Designing a minibinder against a DinB-like protein

The target is a DinB-like domain-containing protein from Puniceicoccales, and the sequence used here may be one domain of it. Its binding site combines helical surfaces with neighboring loops.

Target sequence: MTALIADNISCLEQGRELLRTLPAELYHQKCPQCFNSTMGGHMRHNTDHYECFLKGYATGRVDYDDRTRDTMIETDPAYAEGVLARLADGLEQMDASLLDAPLQVKMDGGESQEWSPSSVRRELQFLLSHTIHHYALMVAIGQCSGFNTFPDRFGVAPSTLKHRAVRA

The starting design is a helical minibinder of 77 residues: SKAARLLELIRSAPPENAKGVLYLVYGIGGEPLPESVTAETITEEDLDELFEGNDDALDDAIDQVQDALEEHARAQQ

Predicted starting complex, target first:
């Protein structure tokens, strides 16, 4: 298993750690200051993208616009934790020999129907940064509501962590 | 400077999102938001201190704040 796949698995495991301790009411509470979003909405966005990737990476096509938008992921932290566990297992079962395999990717938010060239490795890099971005938004929501017990370095970009490690 | 650019972005956020943007920026930087810091009082020096003068981290924070604001603007359509 490569470091990139392991990093994606570790990122999902951080999410599972949060969901085991996060109060359920906070998970689905809308935060006006944070763009009227919820922690649950950010988590569902993350899980939807991993679902699309795992469904398609071995076929050569990944359609991120073909998302199920399972509302249980948004509202029930125990359910969402189970989904993350399944996605982490799916990443663990990946054929790592396909990392440099080409992909066609669709992700435009409804304006374009175009497929863009990519690779399995590139999409895993995207998924990692995309998930961490939404984790940072979940941290912001928590802080607006007085919740500060996130897993260590939750939502902190790898570039920030690497810089601090070199300087320390 | 990257810190000036991020500061301008923070101050350009809609007033109703100002606090959320500040929490996002400080979360990316790994520090709690000080109670004295608002969109009006925050300085380039505050941002340079938060990100320890790391241009890559500042670029990442700029990108993340821009993405959040753009996604919000599209959702308002």
């Amino acid at each position: 298993m490569t470091a990139l796949i392991a990093d994606n698995i570790s990122c999902l495991e951080q999410g599972r750690e949060l969901l085991r301790t996060l109060p359920a009411e906070l998970y689905h509470q809308k935060c006006p200051q944070c763009f009227n979003s919820t922690m649950g909405g950010h988590m569902r966005h993350n899980t939807d993208h991993y679902e699309c990737f795992l469904k398609g990476y071995a076929t050569g096509r990944v359609d991120y616009d073909d998302r199920t938008r399972d509302t249980m992921i948004e509202t029930d932290p125990a359910y969402a934790e189970g989904v993350l566990a399944r996605l982490a297992d799916g990443l663990e079962q990946m054929d790592a020999s396909l990392l440099d395999a080409p992909l066609q990717v669709k992700m435009d938010g409804g304006e374009s129907q175009e497929w863009s060239p990519s690779s399995v490795r590139r999409e895993l890099q995207f998924l990692l940064s995309h998930t961490i971005h939404h984790y940072a938004l979940m941290v912001a929501i928590g802080q607006c509501s007085g919740f500060n017990t996130f897993p260590d370095r939750f939502g902190v970009a790898p570039s920030t962590l690497k810089h601090r490690a070199v300087r320390a | 400077s990257k810190a000036a650019r991020l500061l301008e972005l923070i101050r350009s956020a809609p007033p109703e999102n100002a606090k959320g943007v500040l929490y996002l920026v400080y979360g990316i930087g790994g520090e709690p938001l000080p109670e004295s810091v608002t969109a009006e009082t925050i300085t380039e020096e505050d941002l340079d201190e938060l990100f320890e003068g790391n241009d890559d981290a500042l670029d990442d924070a700029i990108d993340q704040v821009q993405d959040a604001l753009e996604e919000h603007a599209r959702a308002q359509q």

All the complexes are computer models, so every structure and binding outcome here is predicted rather than measured.

At the start, the binder's second helix lays Tyr23 against target Ala140, Gln143 and Cys144, and Leu24 against target Ala136 and Leu137. Its fourth helix surrounds target Phe35 with Ala68, Leu69 and His72. Binder Gln64 hydrogen bonds to target His133, and binder Asn54 to target His163. A script chooses swaps in the binder, and each round is compared with the reference, the best design so far.

What does G27H do in the binder's second helix? It scores far above the starting design and becomes the reference. Gly27 only grazes target Val139 and Val156, whereas histidine rests against target Ala136 and Val139 and hydrogen bonds to the backbone of Phe154 and Gly155. Its ring probably suits this spot because it can fill space beside nonpolar side chains while offering polar atoms to an exposed backbone. The binder also gains hydrogen bonds to target Pro32 and Gln33, and loses one to Arg164.

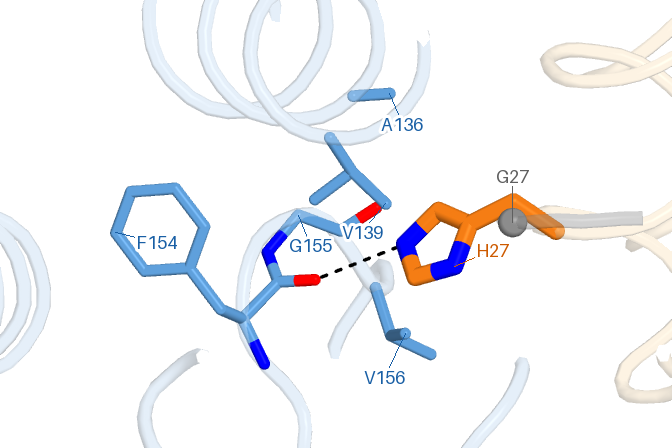
G27H is shown with the old binder residue in gray, the new one in orange, and target Ala136, Val139, Phe154, Gly155 and Val156 in blue. Only one of the repeated predictions is pictured each time, with dashes for its possible hydrogen bonds; only those that persist from model to model count as bonds in the text.

How do V21E, A57S and A68K fare together? They score far below the reference, and the model cannot place the binder reliably. In the reference, binder Val21 and Ala68 both lie against target Phe35, while Ala57 skims Thr160. Putting two charged groups beside that aromatic ring may be costly, but no single swap can be blamed.

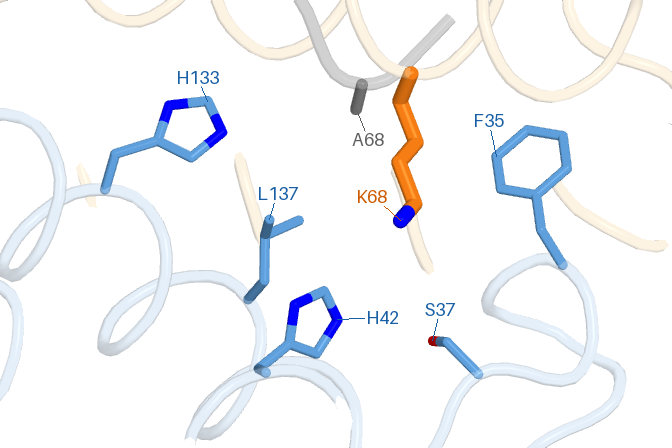
A68K is shown with target Phe35, Ser37, His42, His133 and Leu137.

What happens with G20S and L69W? Again the design falls far below the reference, with no trustworthy binding arrangement. Binder Gly20 had shared a backbone hydrogen bond with target Gln33, and Leu69 had leaned on Phe35. Both replacements are larger, so crowding is plausible, though there are no dependable new contacts to confirm it.

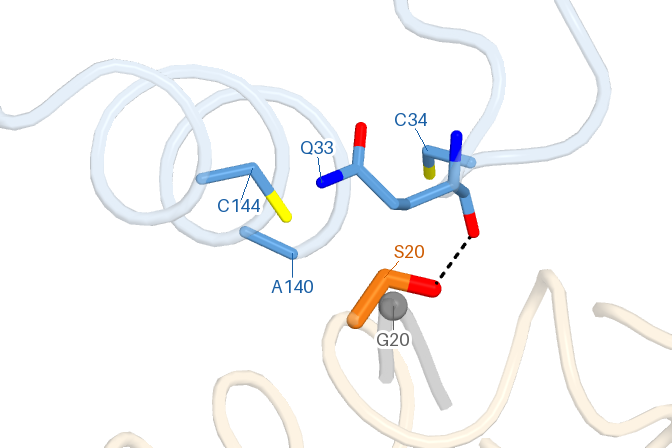
G20S is shown with target Gln33, Cys34, Ala140 and Cys144.

Suppose G20S comes with G53R and N54D in the binder's loop instead? This version scores below the reference. Ser20 hydrogen bonds to the backbone of target Gln33 and touches Cys34, so serine can fit here, which hints that tryptophan was the larger problem in the previous round. In the loop, Arg53 finds no lasting partner and Asp54 loosens the hold on target His163. A new salt bridge from binder Glu52 to target Arg167 does not make up the difference.

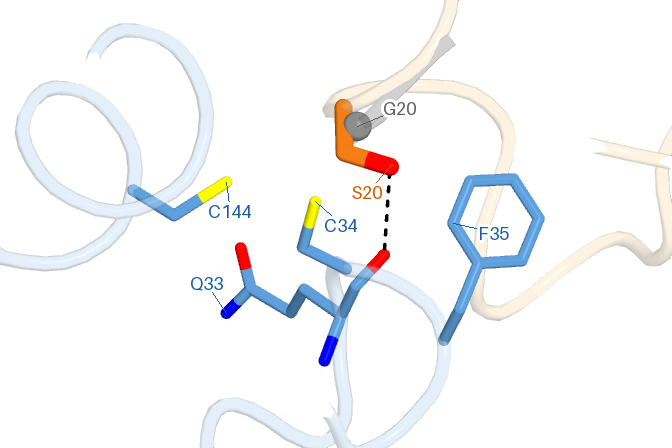
G20S is shown with target Gln33, Cys34, Phe35 and Cys144.

Where do E16M, G30D and D56L leave the design? They put it below the reference. All three binder positions sit at the fringe of the interface. Met16 settles against target Pro32, but Asp30 trades a faint contact with Arg164 for one with Arg153, and Leu56 only brushes Ser159, as aspartate did. Binder His27 also loses its hydrogen bond to target Gly155, which may outweigh these small additions.

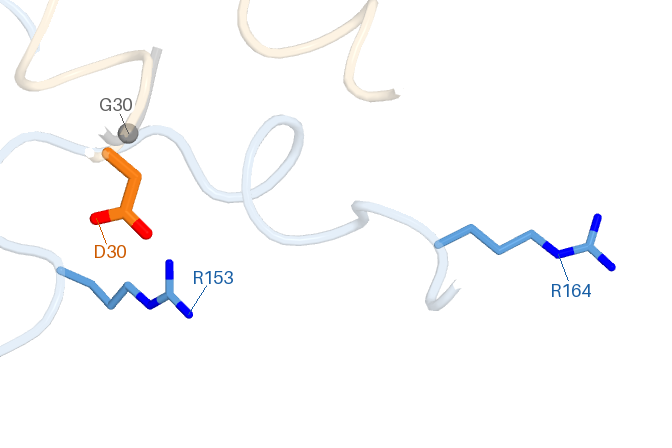
G30D is shown with target Arg153 and Arg164.

What about G29A, at the end of the second helix, with Q64M in the fourth? The pair scores far below the reference. Ala29 glances off target Thr160, where glycine had been just within reach of Arg164. Met64 stays against target His133 and reaches Leu137, but cannot keep glutamine's hydrogen bond. The backbone bond from binder Gly20 to target Gln33 also goes, although one forms from binder Gly53 to target His163. These changes do not readily explain so large a drop.

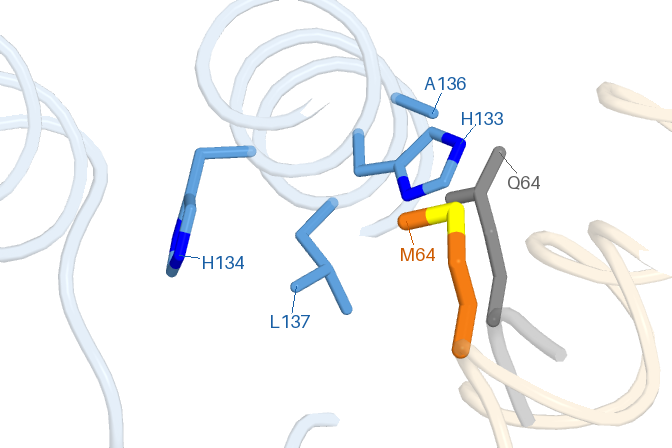
Q64M is shown with target His133, His134, Ala136 and Leu137.

How does N54L do alone? It lands below the reference. Asparagine sat against target His163, but leucine leaves that ring and makes only slight contact with Thr160. Binder His27 draws closer to target Val156, while binder Gln64 loses its hydrogen bond to His133. A nonpolar side chain that finds little to cover probably offers little in return.

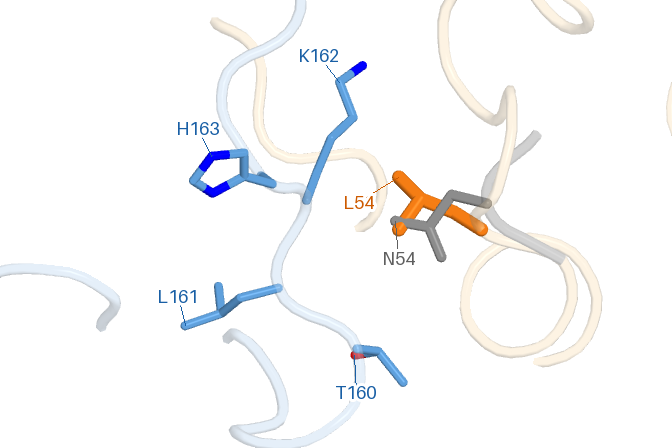
N54L is shown with target Thr160, Leu161, Lys162 and His163.

What follows from Q64P and H72Q, both in the fourth helix? The result is far below the reference. Pro64 still touches target His133, without the hydrogen bond, and Gln72 takes over the contact with Phe35. Binder His27 loses its bond to target Gly155. Proline lacks the backbone hydrogen that a helix needs, which makes it the likelier cause, though the swaps are not tested separately.

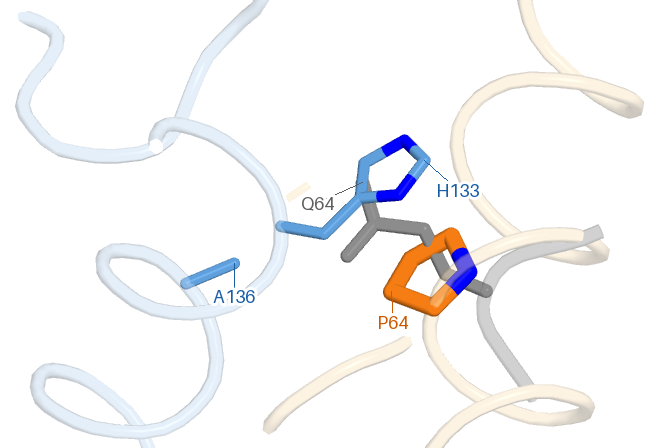
Q64P is shown with target His133 and Ala136.

How does the design respond to E16D and E71F? It scores below the reference. Asp16 remains at the edge of target Pro32 and Gln33, much like glutamate. Phe71 turns a marginal approach to target His133 and His134 into firm contact with His45 and His134. The contacts do not explain the decline, but they show that a larger interface need not improve predicted binding.

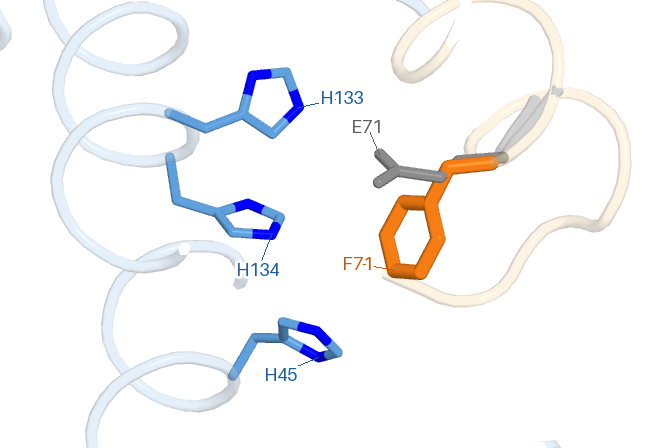
E71F is shown with target His45, His133 and His134.

What does Q64M do by itself? It comes in below the reference. Methionine lies against target His133 and Ala136, and binder Glu52 gains a salt bridge to target Arg167. Glutamine's hydrogen bond to His133 is gone, and in this setting the added nonpolar contact apparently does not repay it.

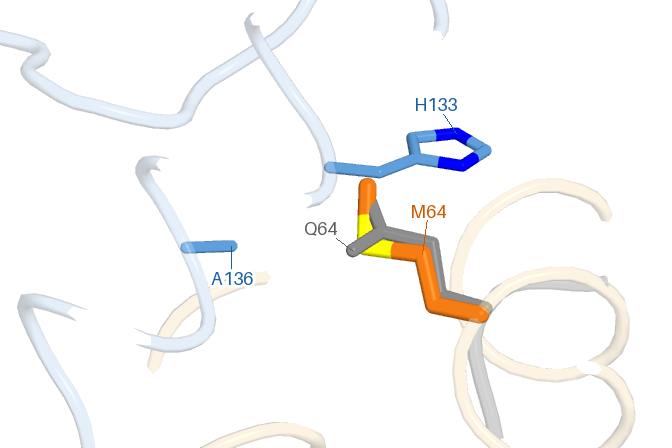
Q64M is shown with target His133 and Ala136.

What if G29A, N54L and Q64M are combined? Together they score above the reference, and all three are carried forward. Ala29 now makes a backbone hydrogen bond to target Arg164, which binder Glu31 also meets. Leu54 keeps the contact with target His163 and adds Thr160, while Met64 spans His133 and Leu137. Binder His27 nestles against target Gly155 and Val156, though its hydrogen bond to Gly155 is lost, as are the contacts from binder Lys19 and Gly20 to target Gln33.

N54L and Q64M each lost ground alone, as did G29A paired with Q64M. The trio seems to seat the binder a little differently, letting both long nonpolar side chains find partners at once, so the gain belongs to the combination.

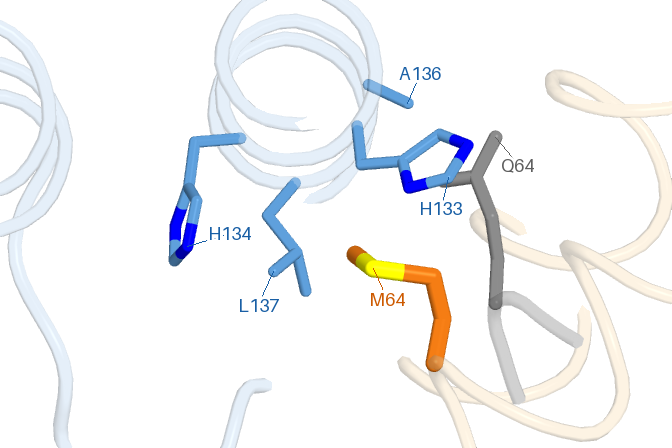
Q64M is shown with target His133, His134, Ala136 and Leu137.

What is the effect of Y23A in the second helix? It scores below the new reference. Tyrosine stretches across target Ala140, Gln143 and Cys144, whereas alanine reaches only Ala140. Binder Lys19 moves against Cys144, but probably replaces only part of the coverage that the ring supplied.

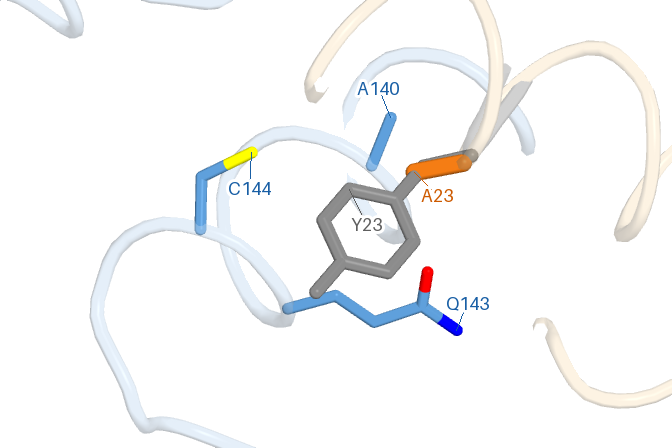
Y23A is shown with target Ala140, Gln143 and Cys144.

How do R11K and A68Q compare? This design scores above the reference and takes its place, keeping both swaps. Binder position 11, in the first helix, has no persistent target contact with either side chain. Gln68 retains alanine's contact with target Phe35 and extends to Leu137. That reach is the likelier source of the gain, though it is not isolated. Glutamine adds length without the charge of the lysine tried here earlier.

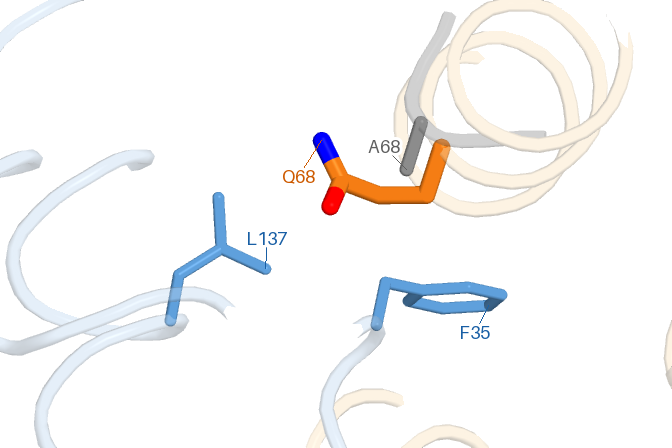
A68Q is shown with target Phe35 and Leu137.

What comes of L54A with D60E? The design slips below the reference. Glu60 touches and hydrogen bonds to target His133 just as aspartate did, but Ala54 gives up leucine's contacts with Thr160 and His163. Binder Glu31 also loses contact with target Arg164, and binder Glu52 its backbone bond to His163. Although binder Ala57 moves onto Thr160, the pattern suggests that leucine helps hold this loop against the target.

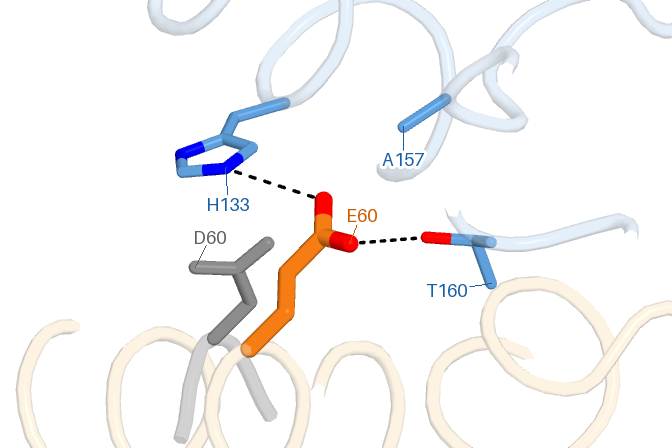
D60E is shown with target His133, Ala157 and Thr160.

How do N17I, Y23L and H27M fare along the second helix? They score far below the reference. Ile17 stays beside target Phe35 but drops the hydrogen bond to the Pro32 backbone. Leu23 reaches only target Ala140, and Met27 keeps only Val139, losing histidine's other contacts and its bond to Phe154. Binder Leu69 and His72 also come away from target Phe35, though Gly20 regains its bond to Gln33. Nonpolar side chains cannot satisfy those backbone groups, which probably contributes to the shared loss.

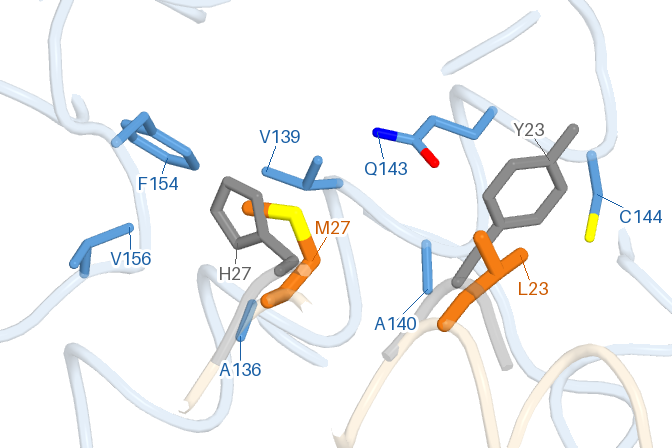
H27M and Y23L are shown with target Ala136, Val139, Ala140, Gln143, Cys144, Phe154 and Val156.

What does Y23A do now that the reference carries Lys11 and Gln68? It scores about level with the reference, which stays in place. Ala23 touches target Gln143 as well as Ala140 this time, and binder Lys19 again takes over at Cys144. With all three target residues still covered, the tyrosine ring appears less important in this setting.

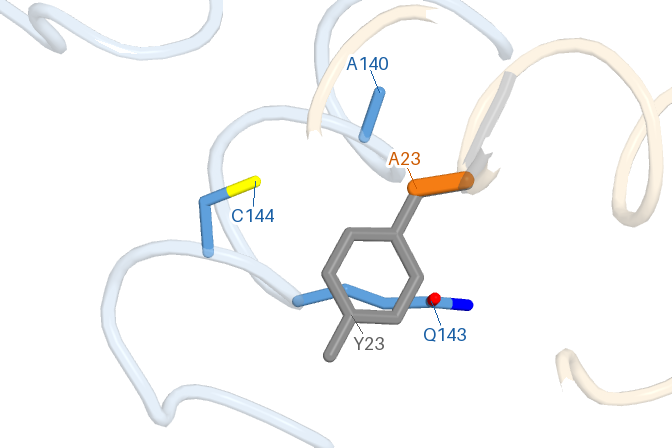
Y23A is shown with target Ala140, Gln143 and Cys144.

The best design overall carries R11K, G27H, G29A, N54L, Q64M and A68Q. It scores far above the start, and its interface is predicted with confidence.

Final sequence: SKAARLLELIKSAPPENAKGVLYLVYHIAGEPLPESVTAETITEEDLDELFEGLDDALDDAIDMVQDQLEEHARAQQ

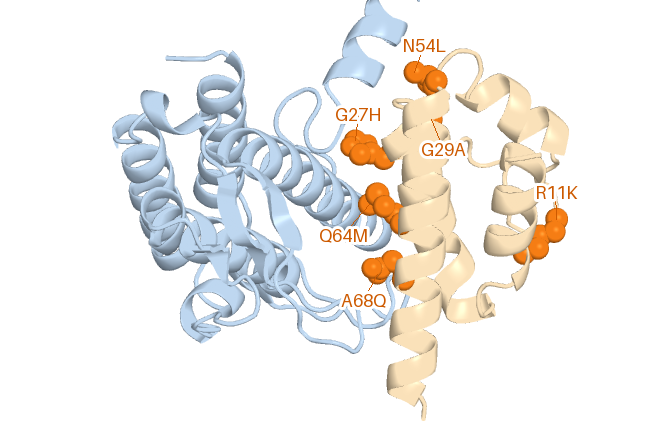
The whole final complex is shown with the target in pale blue, the binder in pale orange, and the side chains that differ from the start as orange spheres.

For this target, the predictions most clearly favor histidine at binder position 27, filling the space by target Ala136, Val139 and Val156 while hydrogen bonding to the Phe154 backbone. They favor uncharged side chains around target Phe35, supplied by binder Asn17, Val21, Gln68, Leu69 and His72, with Asn17 also bonding to the Pro32 backbone. Binder Leu24, Met64 and Gln68 cover target Leu137, while binder Asp60 provides a polar partner for His133. Tyrosine at binder position 23 is the safer choice, though alanine can match it in one setting.

Near target Thr160, His163, Arg164 and Arg167, the models favor leucine at binder position 54, with acidic Glu31 and Glu52 facing the arginines. Leu54 and Met64 help only as a set with Ala29, and are best not introduced singly. The predictions also counsel against charged side chains or tryptophan beside target Phe35, proline within the fourth helix, nonpolar replacements for binder Asn17 and His27, and added bulk at the rim, though each of these cautions rests on swaps made in combination.